What makes a better nanobody against a cyanobacterial isopropylmalate/homocitrate/citramalate synthase

The target is an isopropylmalate/homocitrate/citramalate synthase from Cyanophyceae, or possibly one domain of it: MNQYSDLLSELSDFLYPRSPYYGQINSEYLAFNAQLQDFSQRVNYICNLQTGGKLSSEEAYKQIQVLWKQLKTTKKKILV

The starting nanobody (VHH) is: QVQLQESGGGLVQAGGSLRLSCTASGRGFGTIGMGWFRQAPGKDREFVAAIRSNGGTLDNAGSVKGRFTISRDNAKNTVYLQMNSLKPEDTAVYYCAALVPVPGRPSALDVYWGQGTQVTVSS

In silico complex, binder last:
């Protein structure tokens, strides 16, 4: 058991909590919303790096493309 | 890259107080979680406290219970650790940390460390 990785997971959940979902209630839409909120948080971080001059526009675009492909794969598994 | 600079460490008598500061570079500070960790001689690095971008806090209740308060000033890109009722066992190098989400890995964090500031509490 890796106590450091458990700590980091708990810190992640504390620092980046998800908002409640108020839309149509079913398991597929709830699961997709969780992935959508994660996507939003990560895009915001990329945006802040680019705005702060720490990431080029091309690098930011490529990183968002990776996140989009991950969300697209999740949508296929969940919503079909 | 997040660059972090700690300050405010030093020698203090038991029962005293000290405030650490950590200044982060860049504009992204207002959206990332920050934390303080410490490492005493011969021990592993220990979590002390964390703070959300919006100000919510978490501390290590087992070791610092109510004695240490983390805060931040987003306009100054600065996070603080107010340490009260200091004990000799609080002697350590204190590290500021930026706790950044890992793209593509849910609930995973990258940790960016400062160089650390020494706090020594004499009896």
């Amino acid at each position: 058991m890796n106590q450091y990785s458990d700590l980091l997971s708990e810190l992640s959940d504390f620092l980046y909590p998800r908002s409640p979902y108020y839309g149509q209630i079913n398991s597929e839409y709830l699961a997709f919303n969780a992935q959508l909120q994660d996507f939003s948080q990560r895009v915001n971080y990329i945006c802040n790096l680019q705005t702060g001059g720490k990431l080029s526009s091309e690098e930011a675009y490529k990183q968002i493309q990776v996140l989009w492909k991950q969300l697209k794969t999740t949508k296929k598994k969940i919503l079909v | 890259q997040v660059q972090l600079q700690e300050s405010g460490g030093g020698l203090v008598q038991a029962g005293g107080s000290l405030r650490l500061s950590c200044t982060a570079s860049g504009r992204g500070f207002g959206t990332i979680g920050m934390g303080w960790f410490r490492q005493a001689p011969g021990k592993d690095r220990e979590f002390v406290a964390a703070i959300r971008s919006n100000g919510g806090t978490l501390d290590n209740a087992g070791s610092v219970k109510g004695r240490f308060t983390i805060s931040r000033d987003n306009a100054k890109n600065t996070v603080y650790l107010q340490m009260n009722s200091l004990k000799p066992e609080d002697t350590a190098v204190y590290y500021c940390a930026a706790l950044v989400p890992v793209p593509g890995r849910p609930s995973a964090l990258d940790v960016y460390w400062g160089q650390g500031t020494q706090v020594t509490v004499s009896s």

The site is mostly helical. Target L7, L8, L11, F14, L15 and Y16 offer a hydrophobic surface to binder F47 in the framework, R52 and L58 in CDR2, and L99, L109 and V111 in CDR3. CDR3 also reaches target D13, R42 and Y45, while CDR1 meets target Y16 and N48.

All structures and outcomes here are computed predictions, untested by experiment. Numbering runs sequentially along each chain, without an antibody scheme. Every mutation is in the binder, and each step is compared with the working design, the best so far.

1. L58F/R105I/L109D ranks about level with the start and is not kept. In a shifted pose, F58 adds target E10 and L11 to its contact with F14. D109 gives up leucine's hold on target L8, L11, S12 and Y16, and the backbone hydrogen bond from position 105 to target R42 goes. Gains and losses may cancel.

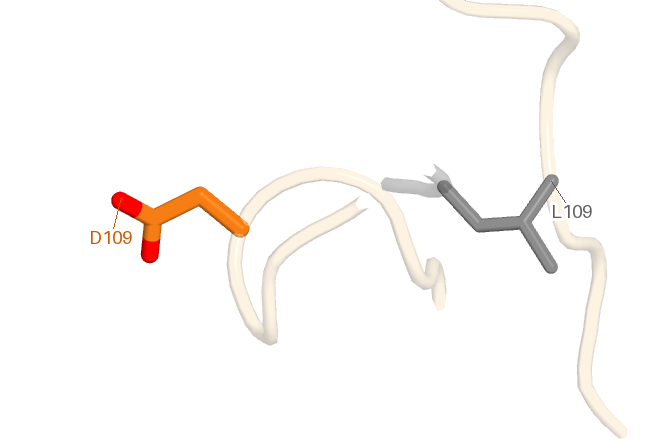
L109D with the old binder overlaid on the new pose, the old side chain gray and the new orange; target residues, otherwise blue, are too distant to draw. Only one of the repeated predictions is pictured each time, with dashes for its possible hydrogen bonds; the description keeps to bonds found in a majority of the models.

2. R27Y/R52I/G104H/L109Y leaves predicted binding about the same, so the start stays. The replaced R52 hydrogen-bonds to the backbone of target F14, which an isoleucine side chain cannot do. The variant's placement is too uncertain for contacts to explain the result.

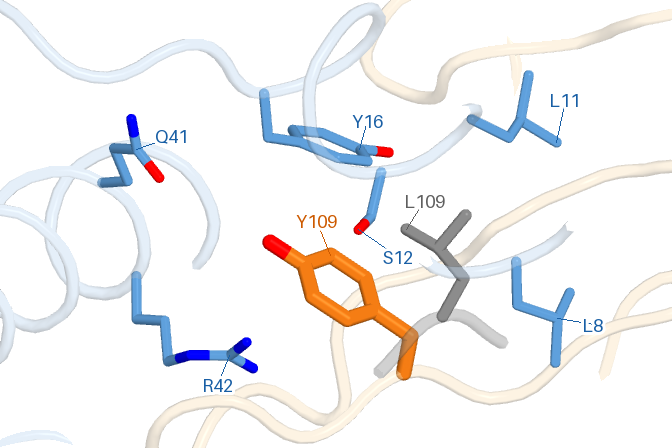
L109Y with target L8, L11, S12, Y16, Q41 and R42.

3. G26V/L58N/S107R makes no real difference to the ranking and is dropped. R107 turns serine's hydrogen bond with target D13 into a salt bridge. The pose moves, however, and binder T31 loses its hydrogen bond to target N48 while binder L109 leaves target L8, perhaps offsetting the new charge pair.

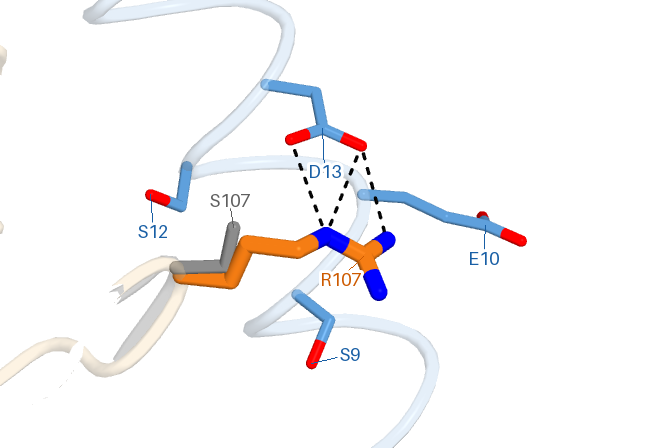
S107R near target S9, E10, S12 and D13, with the old binder overlaid on the new pose.

4. With T31N/L58K/S107H, the modelled interaction is essentially unchanged, and the start remains. K58 lies along target L11 and F14 and forms a salt bridge with target E10. N31 and H107 preserve the hydrogen bonds to target N48 and D13, while binder R27 leaves target G52. Again, an added charge pair brings no net gain.

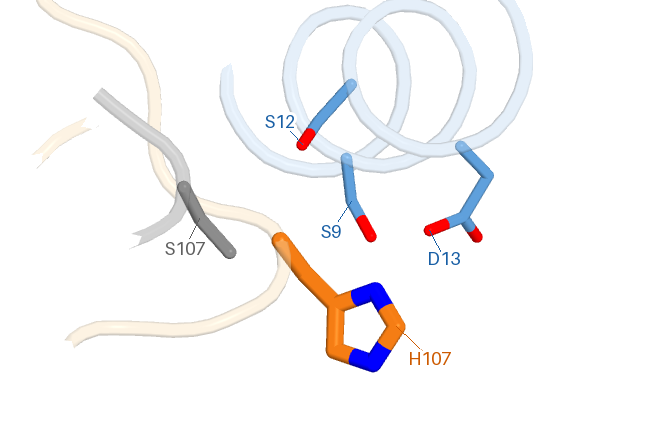
S107H beside target S9, S12 and D13.

5. G33V/G104N/S107H is a poorer predicted binder and is discarded. No reliable pose emerges. The backbone of binder G33 normally hydrogen-bonds to target Y16, and a branched side chain might crowd that approach, though the other mutations could contribute.

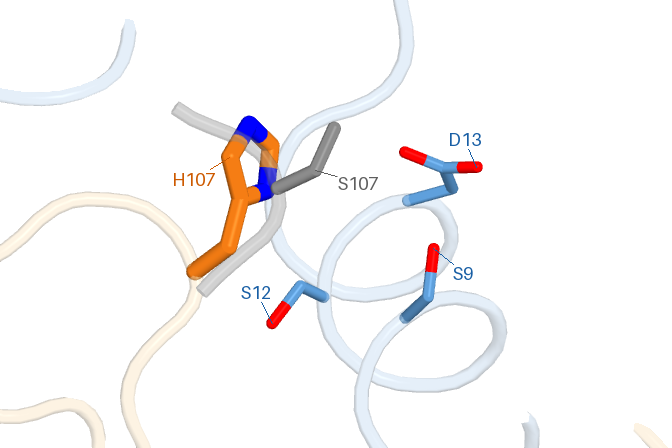
S107H with target S9, S12 and D13.

6. R52K/N54D/S107G ranks much the same and is not adopted. K52 still rests against target F14 and L15 but lacks arginine's hydrogen bond, G107 loses the bond to target D13, and position 54 has no lasting contact either way. Neither bond appears essential in this pose.

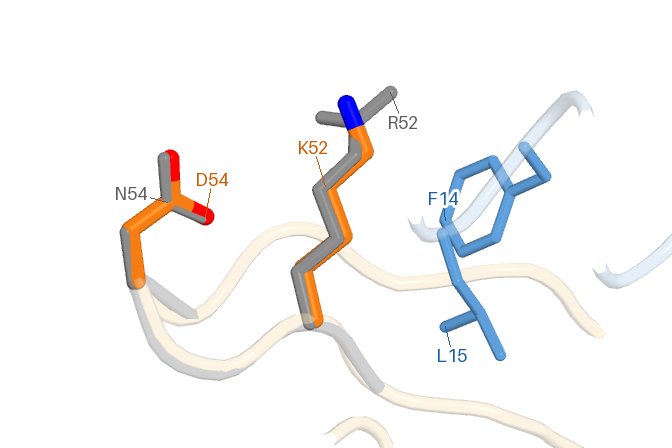
R52K/N54D near target F14 and L15, with the old binder overlaid on the new pose.

7. For L58A/L99K/S107Y, predicted binding is weaker, so the start stands. The variant cannot be placed with confidence. The original leucines cover target F14 and L15, so shortening one and putting a charge on the other plausibly costs hydrophobic contact.

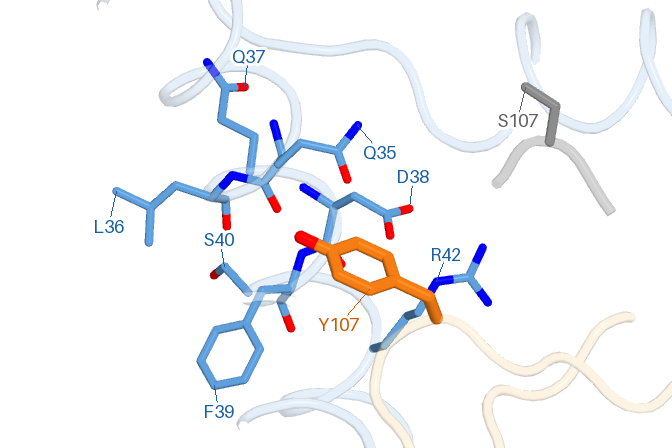
S107Y overlaid on the earlier design's pose, with target Q35 through S40 and R42.

8. G28A/G33P/I51V/T57P ranks lower and is set aside. Its pose is uncertain. Of the replaced residues, only G33 has a firm contact, its backbone bond to target Y16. Proline restricts the backbone and lacks an amide hydrogen. Together with step 5, this suggests a need for glycine, though neither step isolates it.

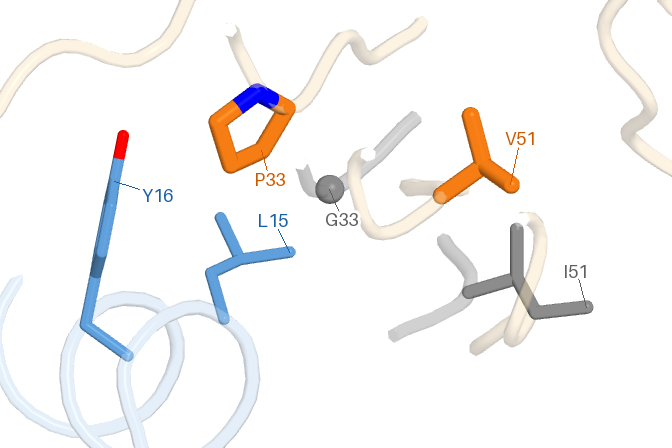
G33P/I51V beside target L15 and Y16.

9. V100P/P103A/S107H is a better predicted binder and becomes the working design. P100 keeps valine's contact with target Y45, A103 settles against target I46, and H107 hydrogen-bonds to target R18 as well as D13. S107H brings no net gain in steps 4 and 5, so relocating the proline may help by reshaping CDR3.

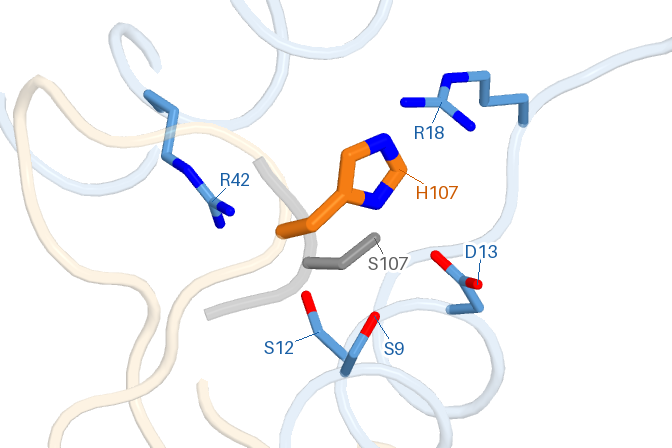
S107H among target S9, S12, D13, R18 and R42.

10. R27A/V102G/L109Y makes the modelled interaction far stronger, and all three carry forward. The pose shifts. Where leucine sat on the patch around target L11, Y109 lies against target Y45, L49 and Q63 and hydrogen-bonds to that glutamine, a setting suited to a ring with a polar tip. G102 gains a backbone bond to target S12, while A27 loses contact with target G52. Since L109Y also appears in the neutral step 2, it may need this altered loop to pay off.

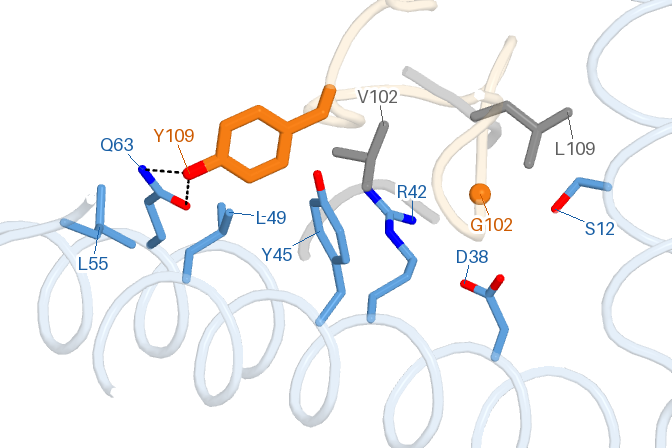
L109Y/V102G with target S12, R42, Y45, L49 and Q63, the old binder overlaid on the new pose.

11. A50L/L58W/P101T/P106Y ranks far lower and is rejected. In the working design, P101 nestles among target Y16, Q41, R42 and Y45, and the P106 backbone bonds to target R42. Losing both prolines may disorder the loop, and bulk at 50 and 58 may crowd target F14, but there is no dependable pose to check.

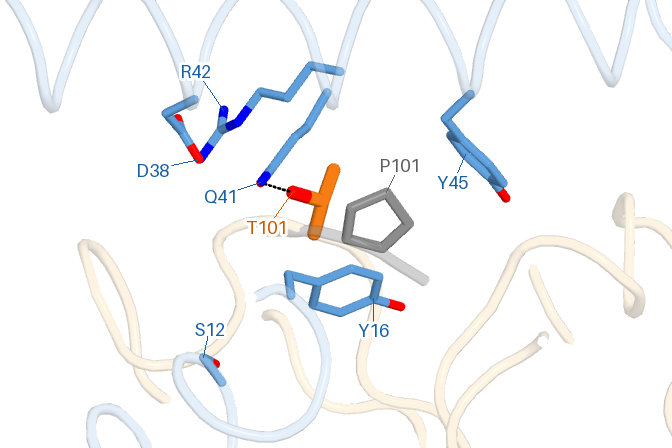
P101T among target Y16, Q41, R42 and Y45.

12. Predicted binding is stronger with T31E/G56E/L58K/L99I, which becomes the working design. E31 hydrogen-bonds to target N48, which threonine only grazes after step 10. K58 spans target L11 and F14, presumably using its long aliphatic stem. I99 gives up target L11 but retains L15 and the backbone bond to Y16, while E56 stays peripheral. The credit cannot be assigned to one mutation.

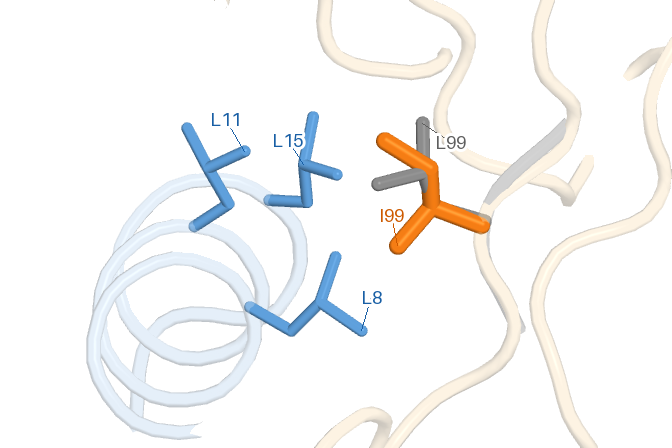
L99I beside target L8, L11 and L15.

13. I32V/P101Q/P106L gives a far poorer predicted binder and is dropped. The pose is unresolved. Binder I32 only brushes the target beforehand, so suspicion falls on losing the same prolines as in step 11.

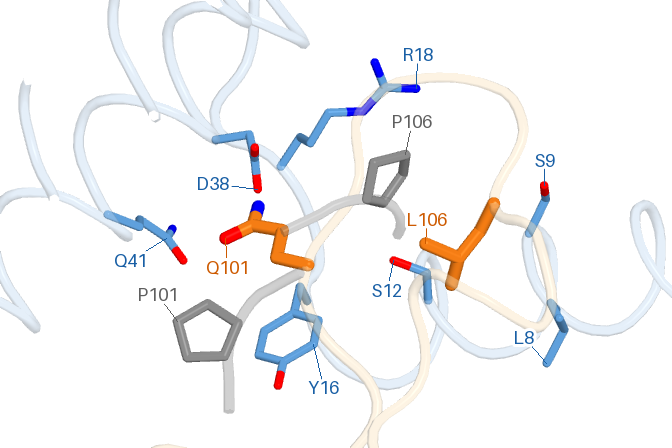
P101Q/P106L with target S9, S12, Y16, D38 and Q41.

14. After P100I/P101I/G104Y, the modelled interaction gets much weaker, and the working design stays. The isoleucines retain the prolines' partners, and Y104 adds a hydrogen bond to target Q63. Yet the pose shifts, breaking the hydrogen bonds from binder E31 and G33 to target N48 and Y16. The prolines may matter for loop shape beyond the surface they cover.

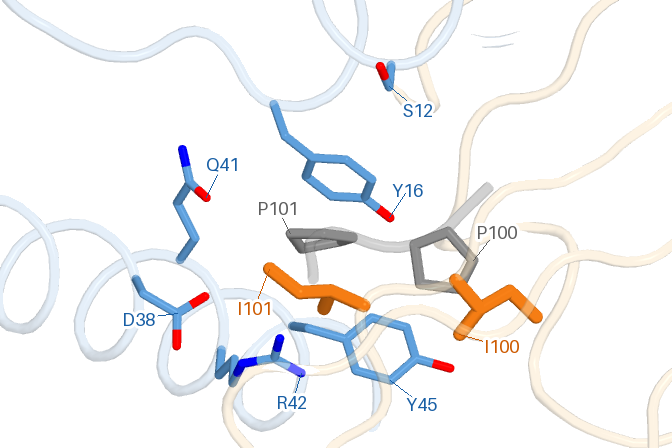
P101I/P100I among target Y16, Q41, R42 and Y45.

15. P100Y/P101A/G104P/H107S ranks far below the working design and is not kept. Y100 still meets target Y45, but the small A101 holds only target Y16, and S107 loses target R42 and V66. As the binder repositions, its G102 backbone bond to target S12 also goes, consistent with a loop that no longer fits.

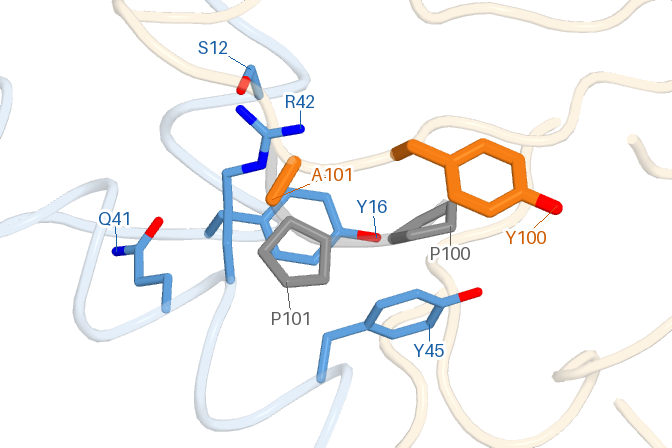
P101A/P100Y with target S12, Y16, Q41, R42 and Y45.

16. A27Q/P100F/G102H greatly weakens predicted binding and is discarded. No trustworthy pose is available. A27 has no stable contact to lose, so the likelier causes are losing the rigid P100 or adding bulk where the G102 backbone approaches target S12.

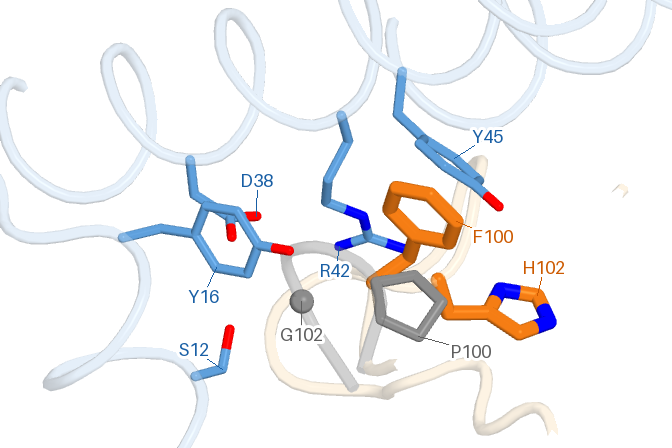
P100F/G102H overlaid on the earlier design's pose, near target S12, Y16, D38, R42 and Y45.

17. I99L/P100V/Y109L, which restores three starting residues, is a much poorer predicted binder and is rejected. Positions 99 and 100 keep their partners, but L109 abandons target Y45, L49 and Q63 for its old patch. The pose shifts, and binder P101 no longer nestles against target R42 and Y45. This points to Y109 as an anchor, without isolating it.

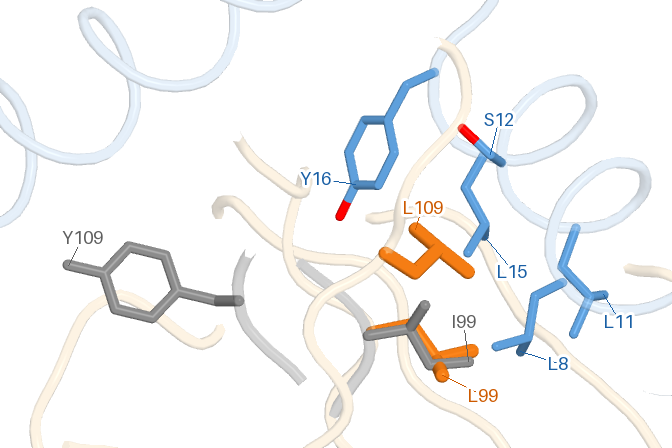
Y109L/I99L near target L8, L11, S12, L15 and Y16, with the old binder overlaid on the new pose.

18. T57I/R105Q/P106R ranks about equal and is not carried forward. Q105 loses arginine's salt bridges to target D13 and D38 and its bonds to target S9. R106 keeps the backbone bond to target R42 and adds one to Q70, possibly compensating, while position 57 remains marginal. P106 is replaceable here, making P101 the stronger suspect in steps 11 and 13.

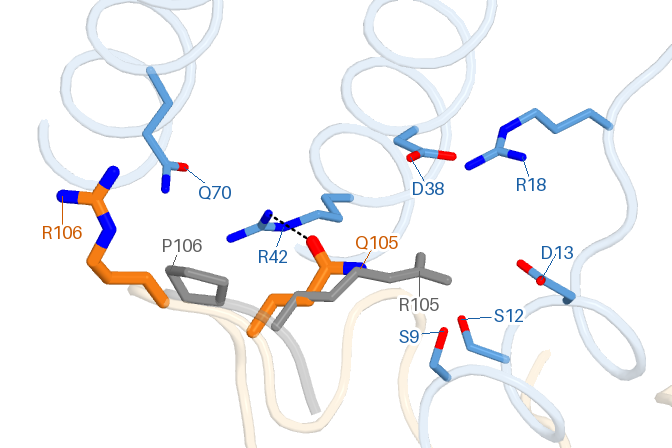
R105Q/P106R among target S9, D13, D38, R42 and Q70.

The best design is the one from step 12, which ranks far above the start and has a moderately confident predicted interface. It carries R27A/T31E/G56E/L58K/L99I/V100P/V102G/P103A/S107H/L109Y.

Final sequence: QVQLQESGGGLVQAGGSLRLSCTASGAGFGEIGMGWFRQAPGKDREFVAAIRSNGETKDNAGSVKGRFTISRDNAKNTVYLQMNSLKPEDTAVYYCAAIPPGAGRPHAYDVYWGQGTQVTVSS

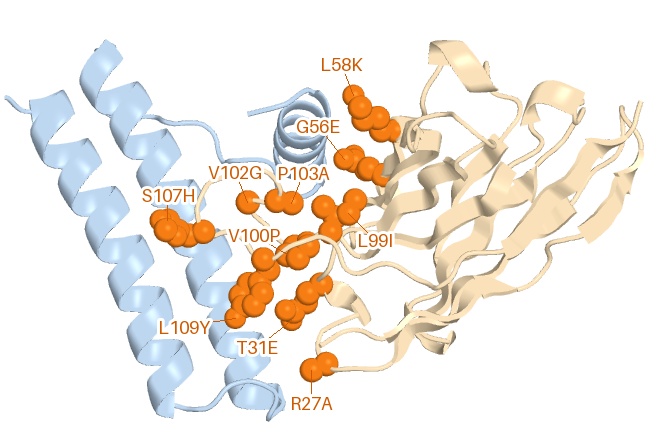
The final complex, with the target pale blue, the binder pale orange and side chains that differ from the start as orange spheres.

The predictions chiefly favor a particular CDR3 shape: proline at 100 against target Y45, proline at 101 among target Y16, Q41, R42 and Y45, and glycine at 102 close to target S12. With that loop, they favor tyrosine at 109, reaching target Y45, L49 and Q63. These preferences are all inferred from grouped mutations.

Around that core, the favored design has an aliphatic residue at 99 on target L15, glycine at 33 by target Y16, and a hydrogen-bonding side chain at 31 for target N48. Binder F47, R52 and K58 cover the patch formed by target L7, L11, F14 and L15.

Salt bridges seem secondary, as steps that add or remove them can leave the ranking unchanged. The predictions argue against replacing binder G33 or P101, putting bulk at 100 or 102, placing a charge at 99, and returning 109 to leucine once the loop is remodelled.